Changing a nanobody against a plant pentatricopeptide repeat protein

The target was a pentatricopeptide repeat-containing protein from flowering plants (Mesangiospermae).

Target sequence: MSKEGLIAAKELKRLQTKLVRLDRFISSHVSRLLKSDLVSVLAEFQRQDQVFLCMKLYEVVRREIWYRPDMFFYRDMLMMLARNKKVDETKKVWQDLKKEGVLFDQHTFGDLVRVFLDNELPFEAIRLYEEMRDSPDPPLSLPFRVILKGLVPYPELREKVKEDFLELFPGMVVYDPPEDLCDETDEEDEARTDSDLD

Starting nanobody, numbered sequentially rather than by an antibody scheme: EVQLVESGGGLVQPGRSLTLSCAASGFTVSSYMMGWYRQAPGKQRELVAAIREDIADYADSVKGRFTISRDNAKNSIYLQMNSLRPEDTALYYCARLGLLMTNEEEVYWGQGTQVTVSS

Modelled complex:
């Protein structure tokens, strides 16, 4: 991050309780930063869970006439919003990426659905799962396994996704909550990191 | 559809208090920056107060006298106006602000409620 990006980041944090001065600073200074600096400051605020500042910079970056953000830009916003349980902001970002024609791959869908589940947002997760199912990107088994592990607290939803998985990947095994594998792999269950290697 | 409905305006004597209310529908007020603006005759519309989550900000002319607040259960914002002065006379608007306040085309306005401070 350049010296100008670092100065802007410090000033944005200082001004976040001065709503009028904050937006004037964004219009007069932040909008003139190099795109690489804008993206770097946004990424730092995402890491810090600075949702308000992230949403402001997200809008600045998206309005650049020569820049089309890729799926990773939108993915990183959605991951941060899910961690902070920001449902309405998630809807806005989703609407924006749909207007731009951004397509996620199946691995990204799996990770996104999982982060919403892990943050107790199953309604948003299932809506995103439906988008994954309607995607032109061909389904992969690993994203489904990631989602199914996140659905353990939601057994009715888990059964629905399990049915889809078994239809798409006949002969594959779904790992159910603890009882299915314990008899033959008790020692392995304790010694393995969740190898979710699937 | 986004709708903002103001109420609570009226004629009051200087030094008195008034509470403005704004009921919102079509969106959740807690997810947006919300504000009160006012427009006096012959003047430009100006921001009076803005609120985001638990952070409020005020125009210098009203600091210490006005308080913006939000009630998420009623999906409403309020403006408590104390120690009213004749120069506070204006049409007061509730607003849902865009992500950047400087982009007025992204603002949703209510119809306004008149406040008149006169002896």
């Amino acid at each position: 991050m350049s010296k100008e990006g670092l100065i802007a980041a410090k000033e944005l944090k200082r001004l976040q309780t001065k709503l009028v001065r904050l937006d004037r600073f964004i219009s007069s200074h932040v909008s003139r930063l190099l795109k690489s600096d804008l993206v770097s400051v946004l990424a730092e605020f995402q890491r810090q869970d600075q949702v308000f500042l992230c949403m402001k910079l997200y809008e600045v970056v998206r309005r650049e006439i020569w820049y089309r953000p890729d799926m990773f830009f939108y993915r990183d916003m959605l991951m941060m919003l899910a961690r902070n349980k920001k449902v309405d902001e998630t809807k806005k970002v989703w609407q924006d990426l749909k207007k731009e024609g951004v397509l996620f791959d199946q691995h990204t869908f799996g990770d996104l659905v999982r982060v919403f589940l892990d943050n107790e947002l199953p309604f948003e997760a299932i809506r995103l799962y439906e988008e994954m199912r309607d995607s032109p990107d061909p389904p992969l088994s690993l994203p489904f396994r990631v989602i199914l592990k996140g659905l353990v607290p939601y057994p009715e939803l888990r059964e629905k996704v399990k049915e889809d998985f078994l239809e798409l990947f006949p002969g594959m095994v779904v790992y159910d909550p603890p009882e299915d594998l314990c008899d033959e792999t008790d020692e392995e269950d304790e010694a393995r990191t969740d190898s979710d290697l699937d | 559809e986004v709708q903002l409905v103001e109420s609570g305006g009226g004629l009051v004597q200087p030094g008195r208090s008034l509470t403005l209310s704004c009921a919102a529908s079509g969106f959740t007020v807690s997810s947006y920056m919300m504000g009160w603006y006012r427009q006096a005759p012959g003047k430009q519309r100006e921001l009076v107060a803005a609120i985001r989550e638990d952070i409020a900000d005020y125009a210098d002319s009203v600091k210490g006298r006005f308080t913006i607040s939000r009630d998420n259960a009623k999906n409403s914002i309020y403006l408590q106006m104390n120690s009213l002065r004749p120069e506070d006379t204006a049409l007061y608007y509730c607003a849902r602000l865009g992500l950047l306040m400087t982009n007025e085309e992204e603002v949703y306005w209510g119809q306004g409620t008149q406040v008149t401070v006169s002896s």

The structures and binding effects described here, however plausible, are computed predictions and were not measured.

The L99I+E106D variant's predicted grip on the target was much tighter than before. In the nanobody's CDR3 loop, I99 kept leucine's packing against target M55, E59 and K92 and its backbone hydrogen bond to K56, and now packed against K56 too. The shorter D106 held a salt bridge to target R63 without crowding the like-charged E59. Either change could have helped, and this variant became the parent.

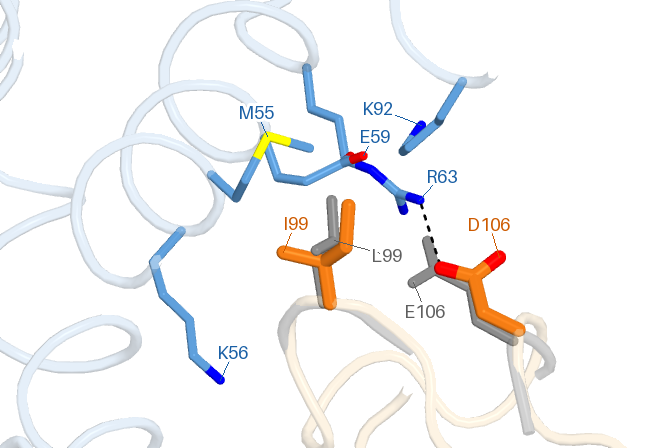
L99I+E106D beside target M55, K56, E59, R63 and K92, with old side chains gray, new ones orange and target residues blue. These views use one predicted model apiece and draw its polar contacts as dashes; the text follows the consensus of the predictions, so the two can differ.

With R52Y+I99L, the predicted verdict for binding was a large impairment. In CDR2, Y52 still met target F52 but lost arginine's contact with L19, while leucine at 99 gave up the packing against target K56. The two effects could not be separated.

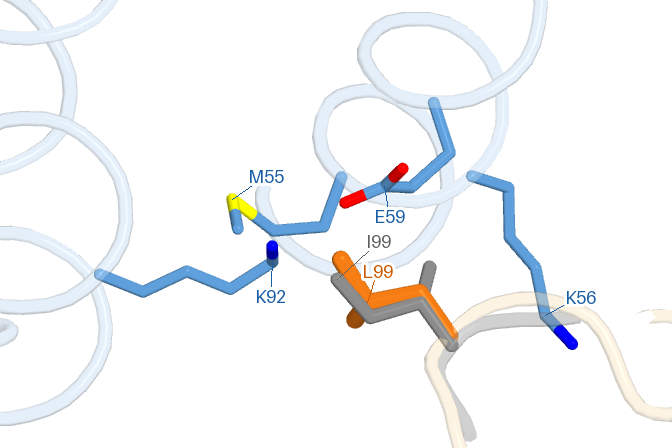
I99L beside target M55, K56, E59 and K92.

Computed affinity following A50S+I99V turned out far lower. A50 in CDR2 had only grazed target L19, whereas I99 had rested against four target residues. The smaller valine may have filled that space poorly, but the variant had no reliable bound structure to show it.

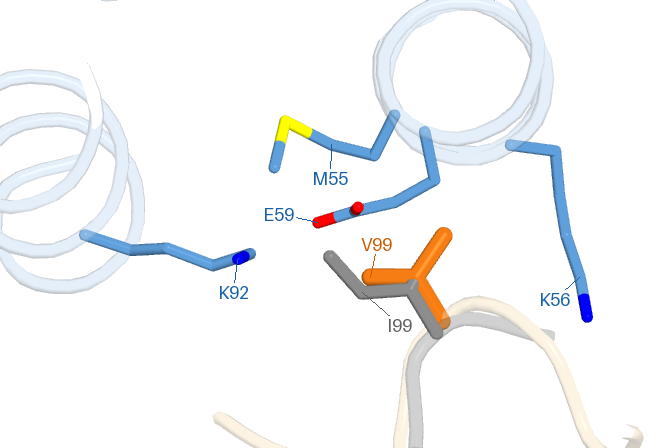
I99V with target M55, K56, E59 and K92.

The Y58E+N103I variant's predicted affinity was roughly maintained. E58 in CDR2 brushed target V20, and I103 in CDR3 packed against target R63, which asparagine had scarcely reached. Contacts elsewhere were both gained and lost, perhaps cancelling out, and the parent stayed.

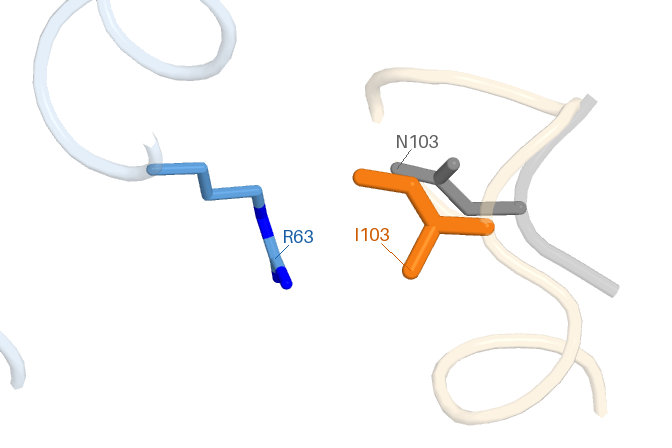
N103I beside target R63.

D57L+E105S was flagged as probably binding far more loosely than the parent. D57 in CDR2 had packed against target K18 and L19 and hydrogen-bonded to the backbone of L19 and V20, bonds a leucine side chain cannot make. Serine also removed the charge with which E105 in CDR3 had paired with target R63. Either loss might have mattered, though the variant could not be placed with confidence.

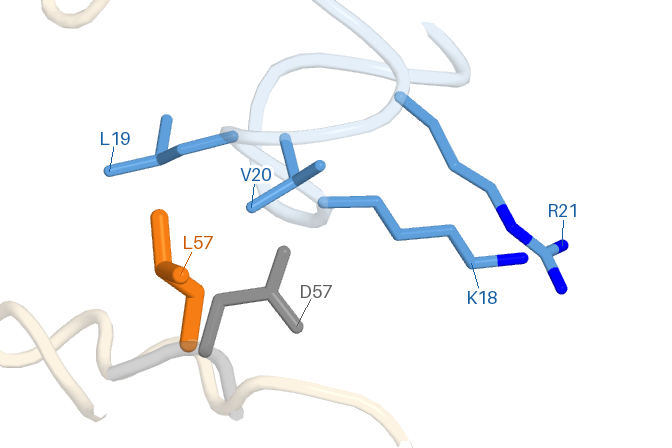
D57L beside target K18, L19, V20 and R21.

Variant I99L+E105K was predicted to be strongly affinity-lowering. It altered the branching at 99 again and put a positive charge where E105 had bridged to the positive target R63. Poorer packing and repulsion were both plausible, but no dependable model of the complex emerged.

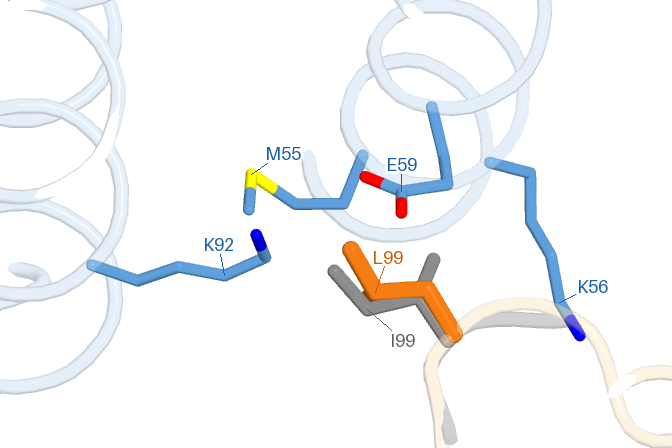
I99L among target M55, K56, E59 and K92.

The R52E+E53R variant's modelled grip was looser than the parent's. After this CDR2 charge swap, E52 still packed against target L19 and F52. R53 traded a faint contact with target K86 for packing against F52 and a hydrogen bond to the Q16 backbone, while nanobody M33 lost target L19. These contacts did not clearly explain the decline.

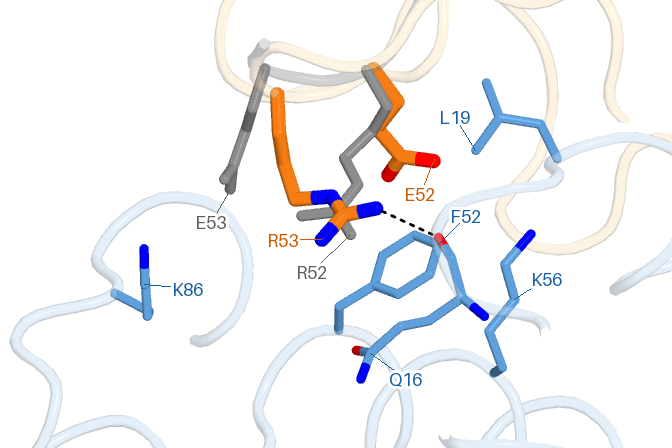
R52E+E53R beside target Q16, L19, F52, K56 and K86.

With S31E+D106E, the computed verdict for binding was impairment. S31 in CDR1 had hydrogen-bonded to target D88, and glutamate instead set two negative charges side by side. E106 likewise approached target E59, and its salt bridge to R63 disappeared. Repulsion at either site may have contributed.

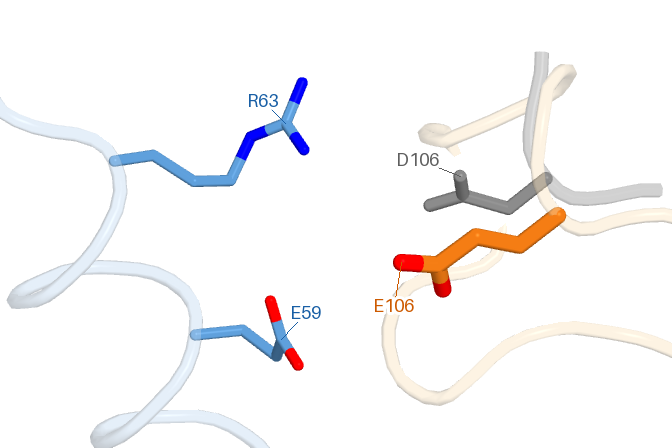
D106E beside target E59 and R63.

Predicted affinity following R52K+D106E turned out about unchanged. K52 kept the positive charge and the contact with target F52, though not L19. E106 again sat near target E59, but this time retained its bridge to R63, and nanobody E53 gained one to target K86. Glutamate at 106 thus seemed tolerable in some settings. Neither change was kept.

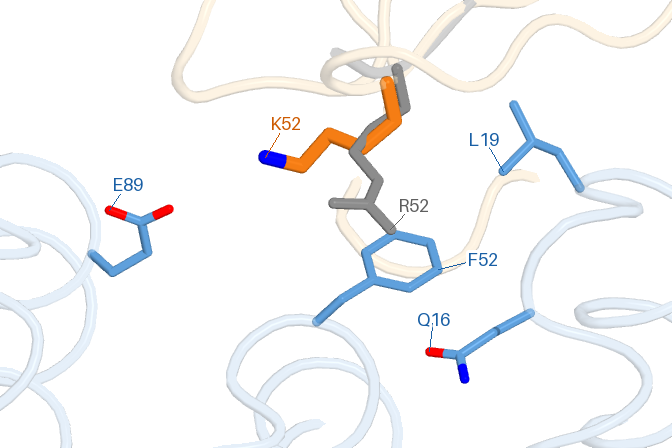
R52K beside target Q16, L19, F52 and E89.

The N103E+D106Y variant's computed affinity decreased sharply. E103 formed a salt bridge with target R63 but lay close to the acidic E59, while Y106 merely leaned against R63 where aspartate had paired with its charge. Nanobody E105 also lost its bridge to R63, and T102 its contact with target D23. One new bridge apparently could not repay these costs.

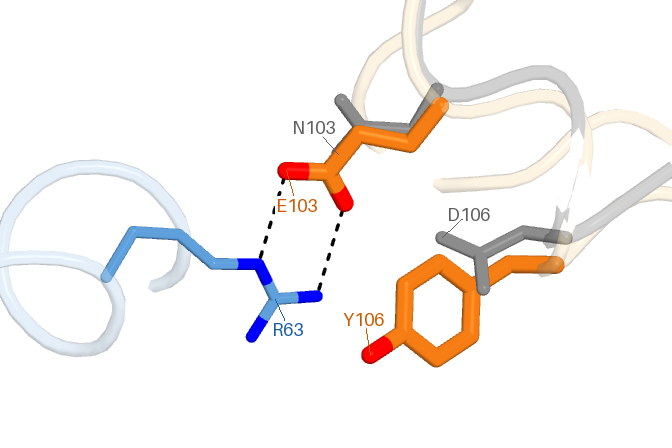
N103E+D106Y beside target R63.

Y58E+I99P was flagged in the predictions as probably much looser than the parent. E58 only skimmed target V20. P99 preserved the backbone hydrogen bond to target K56 but stopped packing against M55 and K56. Since Y58E had appeared earlier in a neutral variant, proline was the likelier cause, although other contacts shifted too.

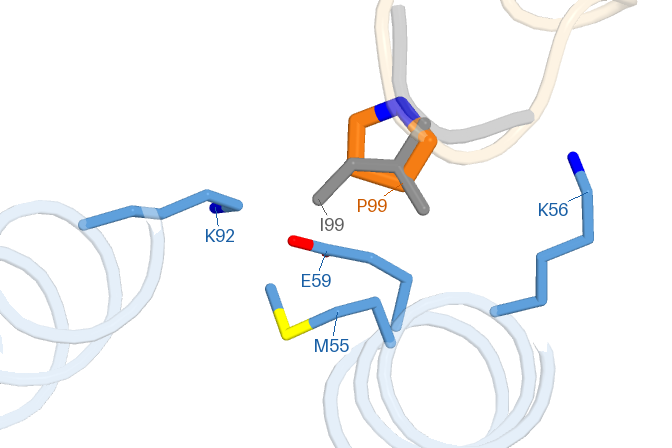
I99P beside target M55, K56, E59 and K92.

Variant Y58E+T102H was predicted to be affinity-enhancing. In CDR3, T102 had simply rested against target D23. Histidine, with its larger polar ring, made side-chain and backbone hydrogen bonds to D23 and reached S27. E58 again hardly touched the target, but framework residue D60 gained a salt bridge to target R21 amid other gains and losses. The histidine's bonds offered a plausible explanation, though it was never tested alone. Both changes entered the parent.

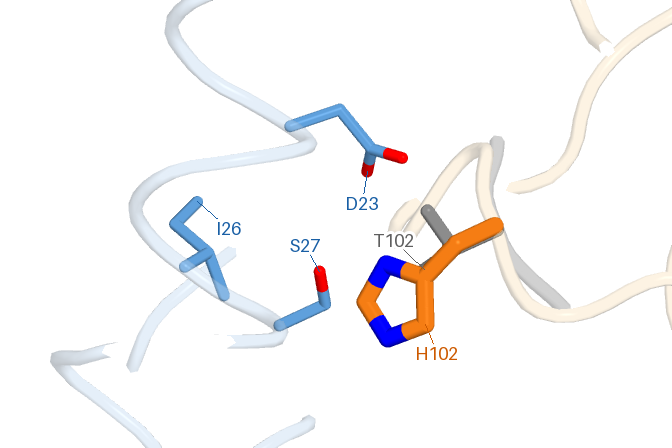
T102H beside target D23, I26 and S27.

The R52Y+I99G variant's predicted grip was far looser than the new parent's. Y52 again lost target L19, as lysine had done without an overall penalty. G99 kept the backbone hydrogen bond to target K56 but, lacking a side chain, lost all of isoleucine's packing, which suggested that this bond alone was not enough.

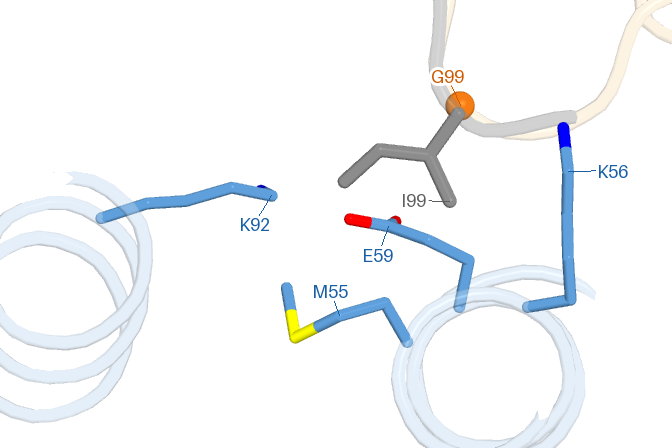
I99G beside target M55, K56, E59 and K92.

With N103I+V107N, the predicted verdict for binding was improvement. I103 packed against target R63, whose long hydrocarbon stem can suit a nonpolar neighbor. N107 in CDR3 made no lasting target contact, and nanobody E105 lost its bridge to R63. Because N103I had made the same contact in a neutral variant, that packing did not fully explain the gain. Both changes were carried forward.

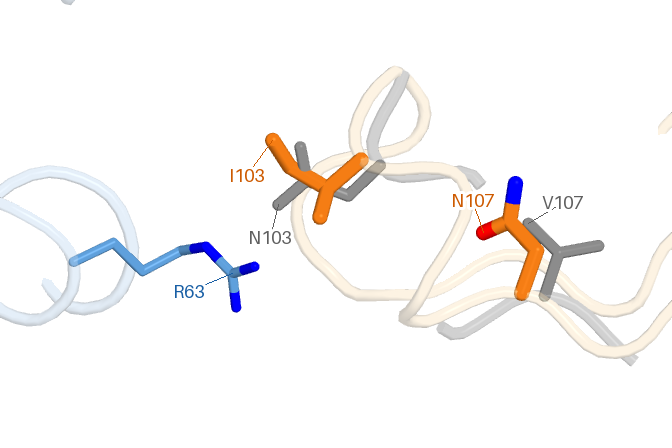
N103I+V107N with target R63.

Modelled affinity following I55Q+H102N turned out far lower. In CDR2, the polar Q55 kept contact with target T17 but lost isoleucine's hydrophobic contact with L19. N102 retained only the backbone hydrogen bond to target D23, giving up the second bond and the packing against D23 and S27. Either loss could have been responsible.

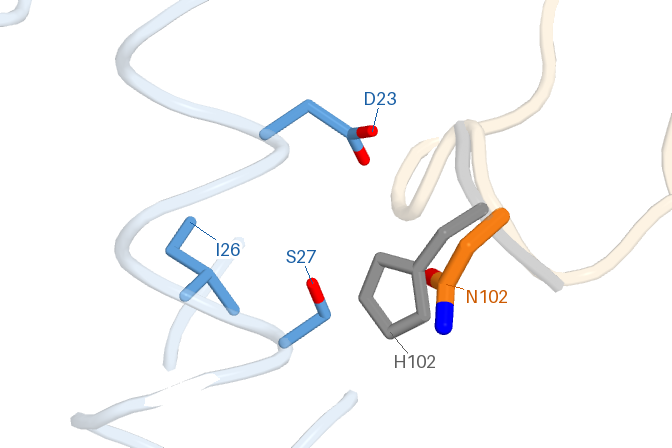
H102N beside target D23, I26 and S27.

The best design overall carried Y58E+L99I+T102H+N103I+E106D+V107N. It had a confidently modelled interface and was predicted to bind far better than the starting nanobody.

Final sequence: EVQLVESGGGLVQPGRSLTLSCAASGFTVSSYMMGWYRQAPGKQRELVAAIREDIADEADSVKGRFTISRDNAKNSIYLQMNSLRPEDTALYYCARLGILMHIEEDNYWGQGTQVTVSS

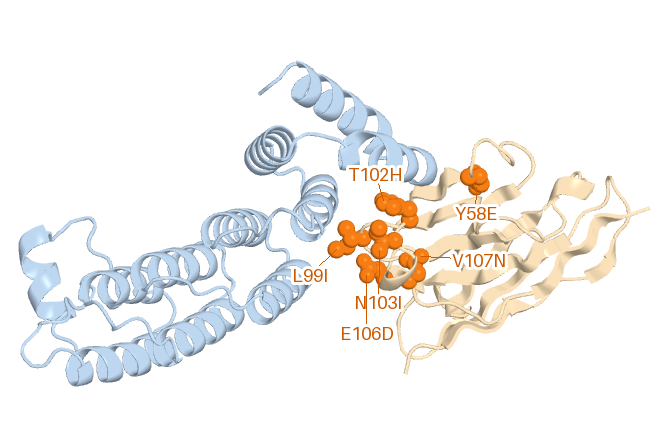
The final complex, with the target pale blue, the nanobody pale orange and side chains that differ from the start as orange spheres.

The predictions favored a binder whose CDR3 fitted closely against the target's helices. That meant isoleucine at 99 against target M55, K56, E59 and K92, and a hydrogen-bonding histidine at 102 beside target D23 and S27, with the nonpolar L100 and M101 packing in between. Around target R63, they favored a short acid at 106 and accommodated isoleucine at 103. In CDR2, the preferred designs kept a hydrophobic I55 against target L19, D57 bonded to the backbone of target L19 and V20, and arginine at 52 against target F52, where lysine also seemed acceptable.

The predictions disfavored variants with leucine, valine, proline or glycine at 99, those that stripped the polar contacts from 57, 102 or 106, and most that brought an acid close to target E59 or D88. Because every change was tested in a pair, these preferences for single positions remain inferences.